Client: My target is a DUF7718 family protein from Natrialbaceae, possibly just one domain of it, and my binder is an 80-residue minibinder. How does the starting design sit?

Target: MTDELEPVWEDWTNGTTQPTARIQQRVYYDHPIVTEFCIQLEYNRAVHYDMDQPAFREVARFDHNIAPNRGHDIREEGLHMDLFPRTEHEKKVEDFPHVPLPYAPKWCRRFLEEQYEHYLGRFEQIAGVKRPERFYD

Starting design: ETIIIEDSDGNEYEIEVDLDRLRAAAGPEGSDLVEALYLFIYLREQIPNMSDEDLVDYLAKRYGLDLDEEQLDFFFDINN

Consultant: All the structures and outcomes here are computed predictions, not measurements. The binder covers two neighboring patches. On the first, its R21 forms a salt bridge with target D30 and hydrogen bonds to the backbone of D30 and H31. Binder L22, A25, Y38, I41 and Y42 surround target P32 and I33, while binder E45 hydrogen bonds to target H31.

On the second, binder V34, L37, F74 and I78 cover target P100, P102 and Y103, where a loop runs into a helix. Binder D77 and N80 add polar links to target Y103, K106 and R110.

Client: What happens with R21L+Y38V?

Consultant: Predicted affinity is much lower, and no reliable pose emerges. Leucine cannot make arginine's salt bridge or side-chain hydrogen bonds, and valine offers far less surface than the ring that lay against target P32, I33 and P102. Either loss could be responsible.

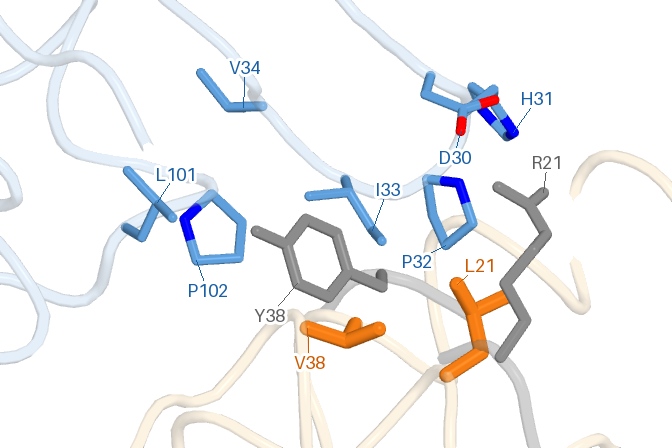
R21L+Y38V near target D30, H31, P32 and P102, with old side chains gray, new ones orange and target residues blue. Only one of the repeated predictions is pictured each time, with dashes for its possible hydrogen bonds; the text goes by what most predictions agree on, which may be fewer bonds.

Client: And L22F+I78Y?

Consultant: This mutant is a poorer predicted binder. F22 keeps leucine's partners, target P32 and I33, but Y78 only grazes target P102 and Y103, where isoleucine sat snugly. Binder Y42 also loses target P32. The rings may be too bulky.

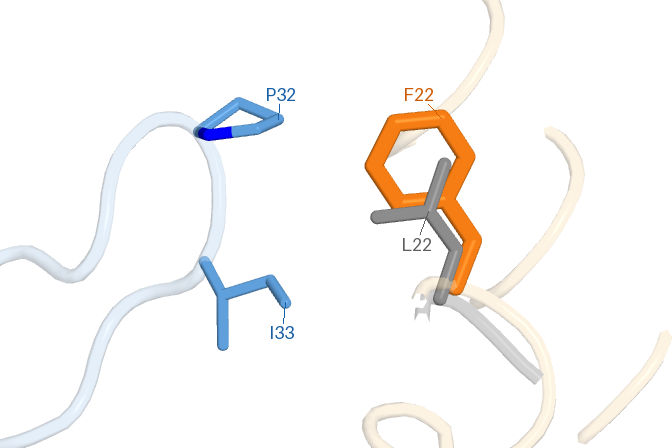
L22F beside target P32 and I33.

Client: What about L37M+F74M?

Consultant: Predicted affinity is higher, so this becomes the running best. The partners are unchanged: target P100 and P102 for M37, P100 and Y103 for M74. Binder D77 gains contact with target K106. Flexible methionines may mold better around these rigid rings, though neither can be credited separately.

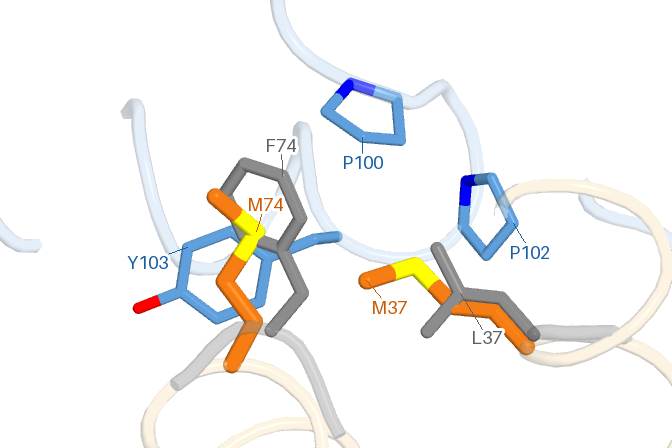
L37M+F74M against target P100, P102 and Y103.

Client: Suppose we add V34N+Y38F.

Consultant: The pair is predicted to be helpful and joins the methionines in the running best. N34 trades valine's nonpolar contacts with target P100 and P102 for a hydrogen bond to the backbone of target L101. F38, lacking the hydroxyl, keeps target P32, I33 and P102 and adds L101. Binder L33 now meets target P100, while D77 loosens against target K106. Either substitution could supply the gain.

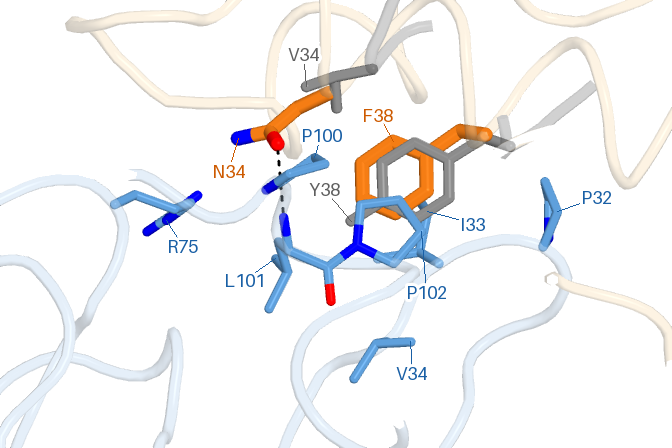
V34N+Y38F among target P32, I33, P100, L101 and P102.

Client: How does P28G+I78V compare?

Consultant: It is predicted to be harmless, without improving on the running best. Glycine gives up proline's contact with target E76. V78 touches target P102 as well as Y103, and the hydrogen bond to target K106 passes from binder N80 to N79.

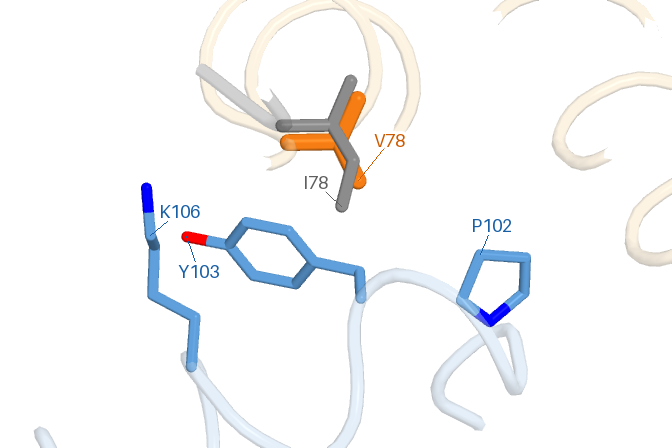
I78V beside target P102, Y103 and K106.

Client: What does F38W+E45A do?

Consultant: It makes a far poorer predicted binder. W38 keeps phenylalanine's partners and even hydrogen bonds to the backbone of target P32. However, A45 abandons target H31, and binder Y42 loses target P32. Crowding by tryptophan, the missing glutamate, or both may outweigh the new bond.

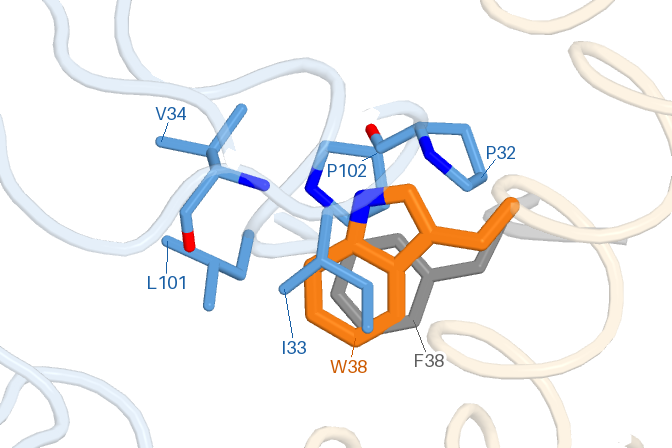
F38W amid target P32, I33, L101 and P102.

Client: And P28Y+N34F?

Consultant: Predicted affinity is sharply lower. Y28 leaves target E76 and finds no lasting partner. F34 spreads across target R75, H98, P100 and L101 but forfeits the backbone hydrogen bond. Since position 28 lost its contact harmlessly as glycine, I suspect position 34.

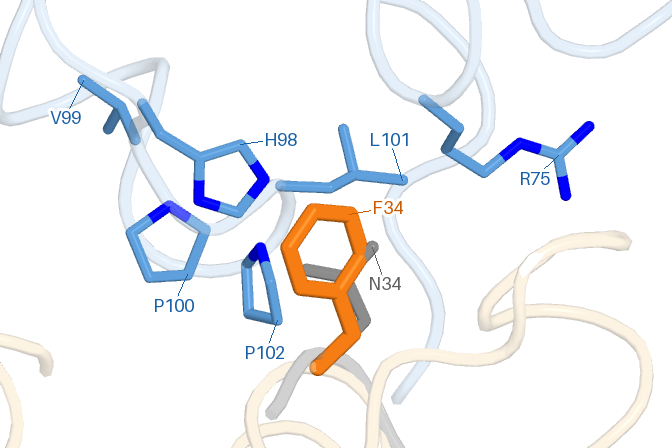
N34F among target R75, H98, P100 and L101.

Client: What about P28G+G30H in the binder's loop?

Consultant: Predicted affinity is essentially unchanged. G28 leaves target E76 and just brushes R75, while H30 rests against target H98, which glycine hardly reached. These peripheral contacts seem to count for little, and neither substitution is kept.

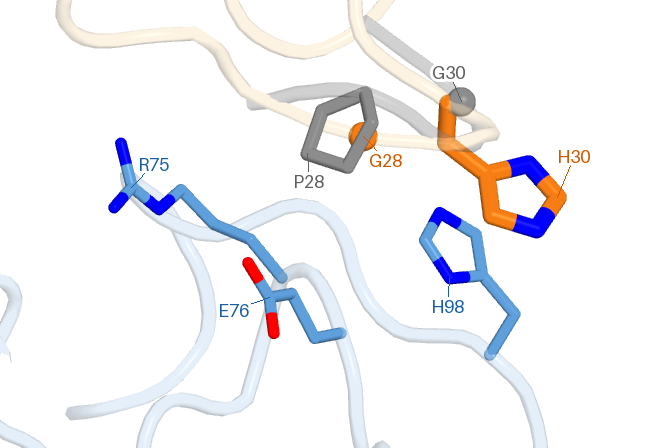
P28G+G30H near target R75, E76 and H98.

Client: How does M37F+F38L fare?

Consultant: It is predicted to be harmful. F37 keeps target P100 and P102 but loses Y103, and L38 no longer reaches target L101. Binder L22 and Y42 also slip off target I33 and P32, respectively. Leucine may be too small to hold the two patches together.

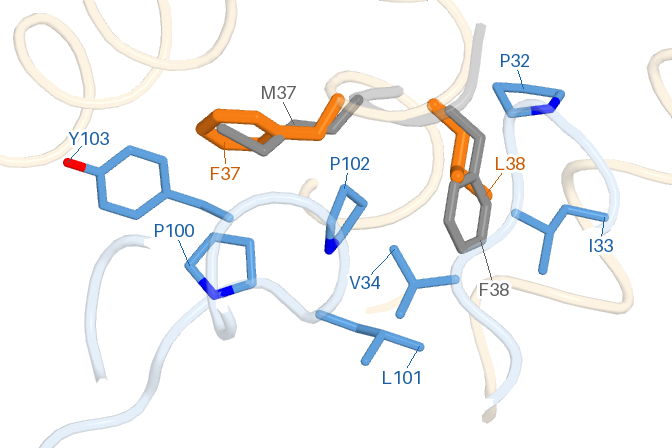
M37F+F38L facing target P32, I33 and P100 through Y103.

Client: And G27Q+E70P?

Consultant: Predicted affinity is lower. Q27 skims target R75 just as glycine did, and P70 loses a faint contact with target W107. The contacts explain little. Proline may disturb the binder's fourth helix, or its loop may need glycine's flexibility.

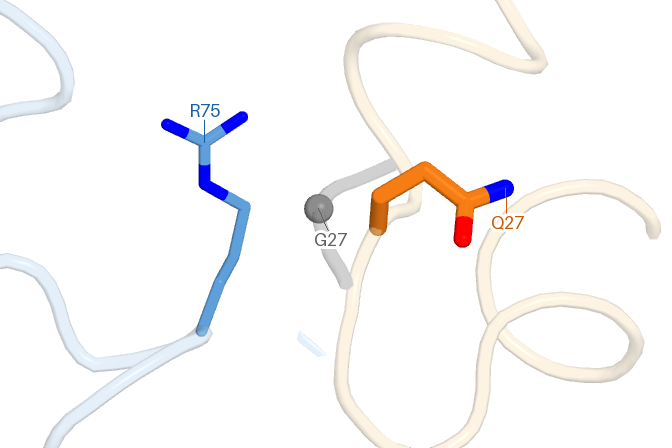
G27Q near target R75.

Client: What comes of G30H+E45K?

Consultant: This mutant is predicted to be harmless, and the running best stands. Binder H30 again meets target H98. K45 loses glutamate's hydrogen bond to target H31 but still lies against it, suggesting that the bond is dispensable.

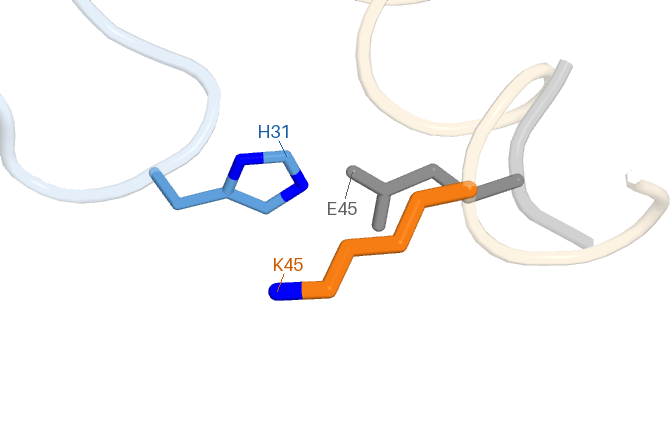
E45K beside target H31.

Client: What about E29P+I78V?

Consultant: Predicted affinity stays about level, so neither is retained. Proline drops a marginal contact with target R75, and V78 again adds target P102. Binder N79 replaces N80 in bonding to target K106, D77 gains contact with that lysine, and binder E45 eases off target H31.

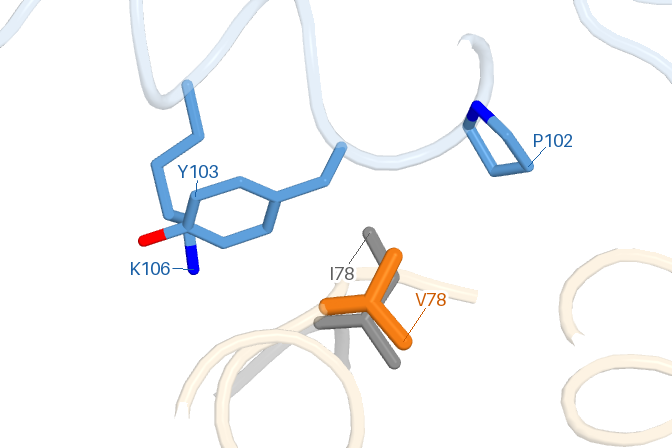
I78V with target P102, Y103 and K106.

Client: And M37F+I78V?

Consultant: The combination is predicted to be harmless, with no gain to keep. F37 loses target Y103, while binder V78 and I41 pick up target P102. With valine at 78 repeatedly neutral, phenylalanine at 37 looks tolerable too, which points to F38L as the likelier problem in M37F+F38L.

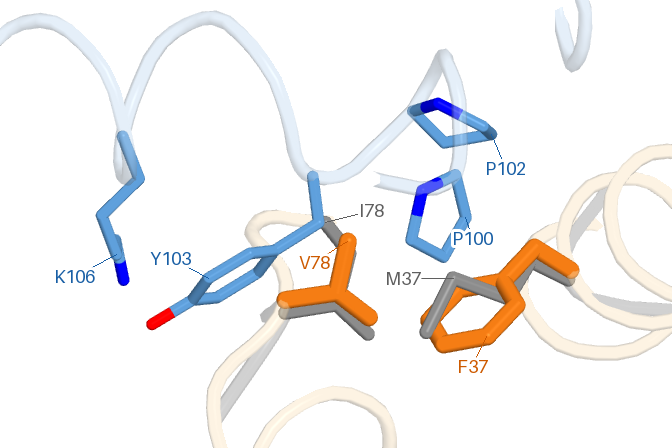
M37F+I78V around target P100, P102, Y103 and K106.

Client: How about M74L+D77Y?

Consultant: Predicted affinity is far lower. L74 keeps methionine's contacts with target P100 and Y103. Y77 still touches Y103, but gone are aspartate's hydrogen bonds to target Y103 and K106 and its salt bridges with K106 and R110. Losing the negative charge beside two basic residues is the likeliest cause.

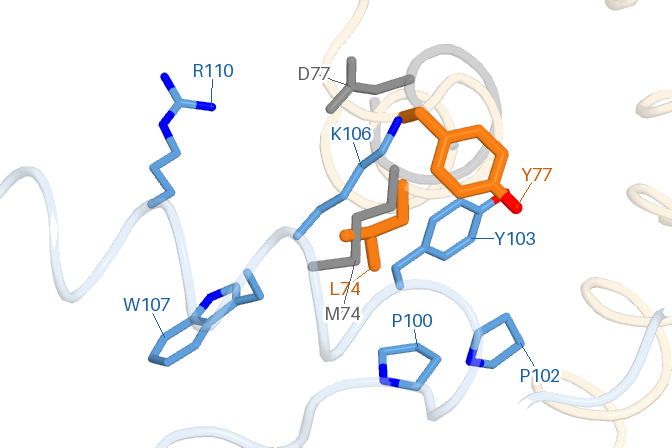
M74L+D77Y facing target P100, Y103, K106 and R110.

Client: What does F38Q+I41M give?

Consultant: A poorer predicted binder. Q38 loses target L101 and only skims P32, I33 and P102, while M41 loosens isoleucine's hold on P32. A new backbone hydrogen bond from binder I78 to target K106 does not compensate. Polar glutamine probably suits this nonpolar surface badly.

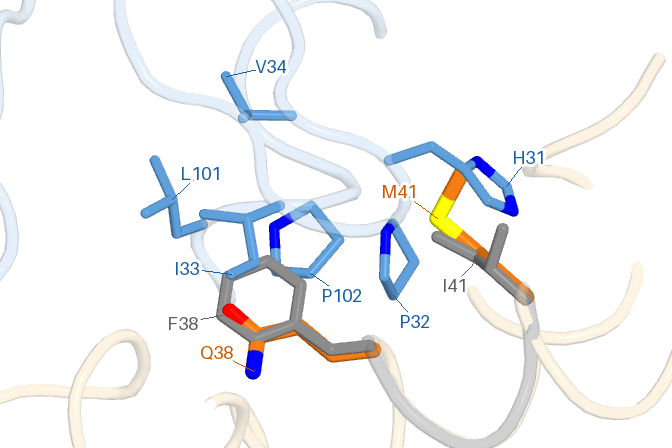
F38Q+I41M near target H31, P32, I33 and P102.

Client: And L22F+M74V?

Consultant: These substitutions together are predicted to be harmful. The shorter V74 keeps target Y103 but loses P100. F22 retains target P32 and I33, yet binder F38 loses target L101 and Y42 loses P32. Y42 lets go in both L22F mutants, hinting that the ring displaces its neighbors.

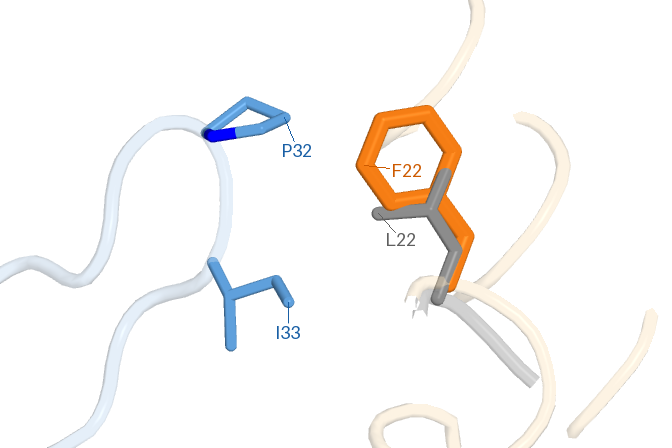
L22F against target P32 and I33.

Client: What happens with N34W+N80W?

Consultant: The mutant is a much poorer predicted binder. W34 covers target R75, H98, P100 and L101 but loses the hydrogen bond to L101, and binder L33 leaves target P100. W80 keeps only a glancing contact with target K106. Other mutants shed N80's bond harmlessly, albeit with N79 stepping in, so a large ring at 34 is again my suspect.

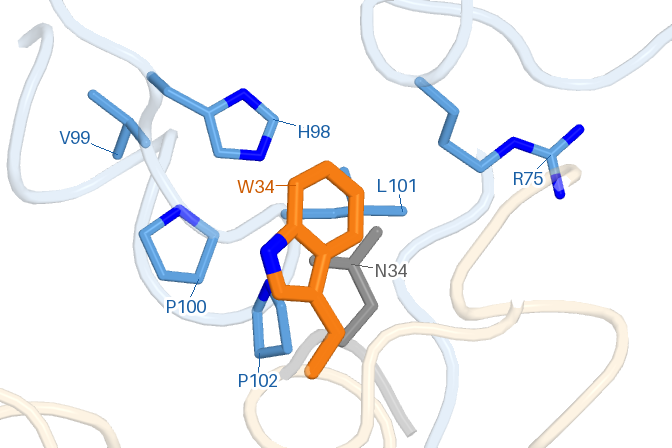
N34W among target R75, H98, P100 and L101.

Client: And V17A+E69Q?

Consultant: Predicted affinity hardly moves, and the running best stays. Neither position, one in a binder strand and one in its fourth helix, has a lasting target contact before or after.

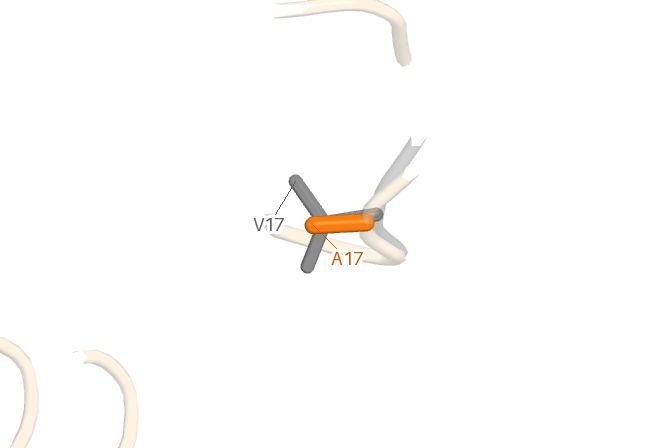
V17A, with no target residue close enough to be drawn.

Client: What about R21A+E70D?

Consultant: It is predicted to be harmful. A21 loses the salt bridge to target D30 and the backbone hydrogen bonds to D30 and H31, and scarcely reaches I33. Binder D70 gives up only a faint touch on target W107, so the missing arginine probably matters more.

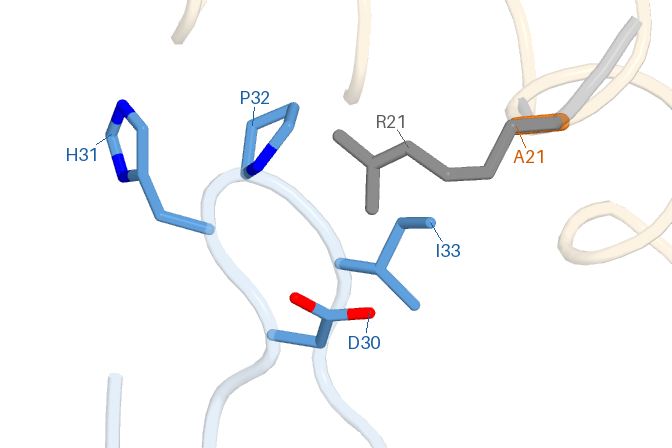
R21A beside target D30, H31, P32 and I33.

Client: Which design comes out best overall?

Consultant: The one carrying V34N+L37M+Y38F+F74M. It is a better predicted binder than the start, and its interface is modelled with confidence.

Final design: ETIIIEDSDGNEYEIEVDLDRLRAAAGPEGSDLNEAMFLFIYLREQIPNMSDEDLVDYLAKRYGLDLDEEQLDMFFDINN

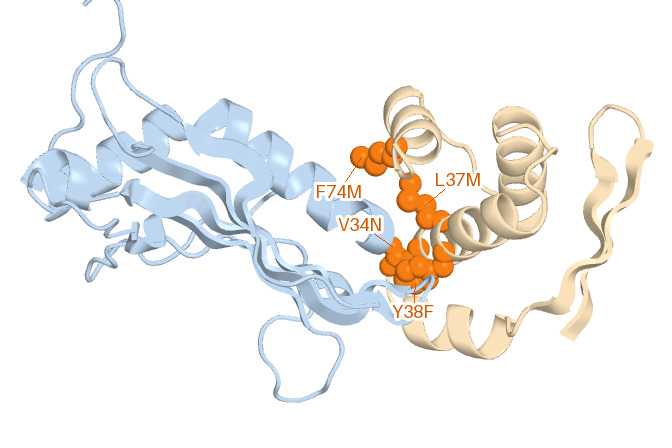
The final complex, with the target pale blue, the binder pale orange and side chains that differ from the start as orange spheres.

Client: So what does this target want from a binder?

Consultant: The predictions favor a close-fitting nonpolar center flanked by charged anchors, though paired substitutions make each position's role an inference. Binder F38 spans target P32, I33, L101 and P102, supported by L22, I41 and Y42 around P32. Methionines at binder positions 37 and 74 suit target P100 and Y103, and a small polar asparagine at 34 bonds to the backbone of target L101. The anchors are binder R21, facing target D30, and binder D77, facing target K106 and R110.

There is latitude for valine at binder position 78, phenylalanine at 37, lysine at 45 and some changes at 28 to 30. The predictions argue against removing either anchor, placing large rings at 22 or 34, shortening 74 to valine, or making 38 smaller, polar or as bulky as tryptophan.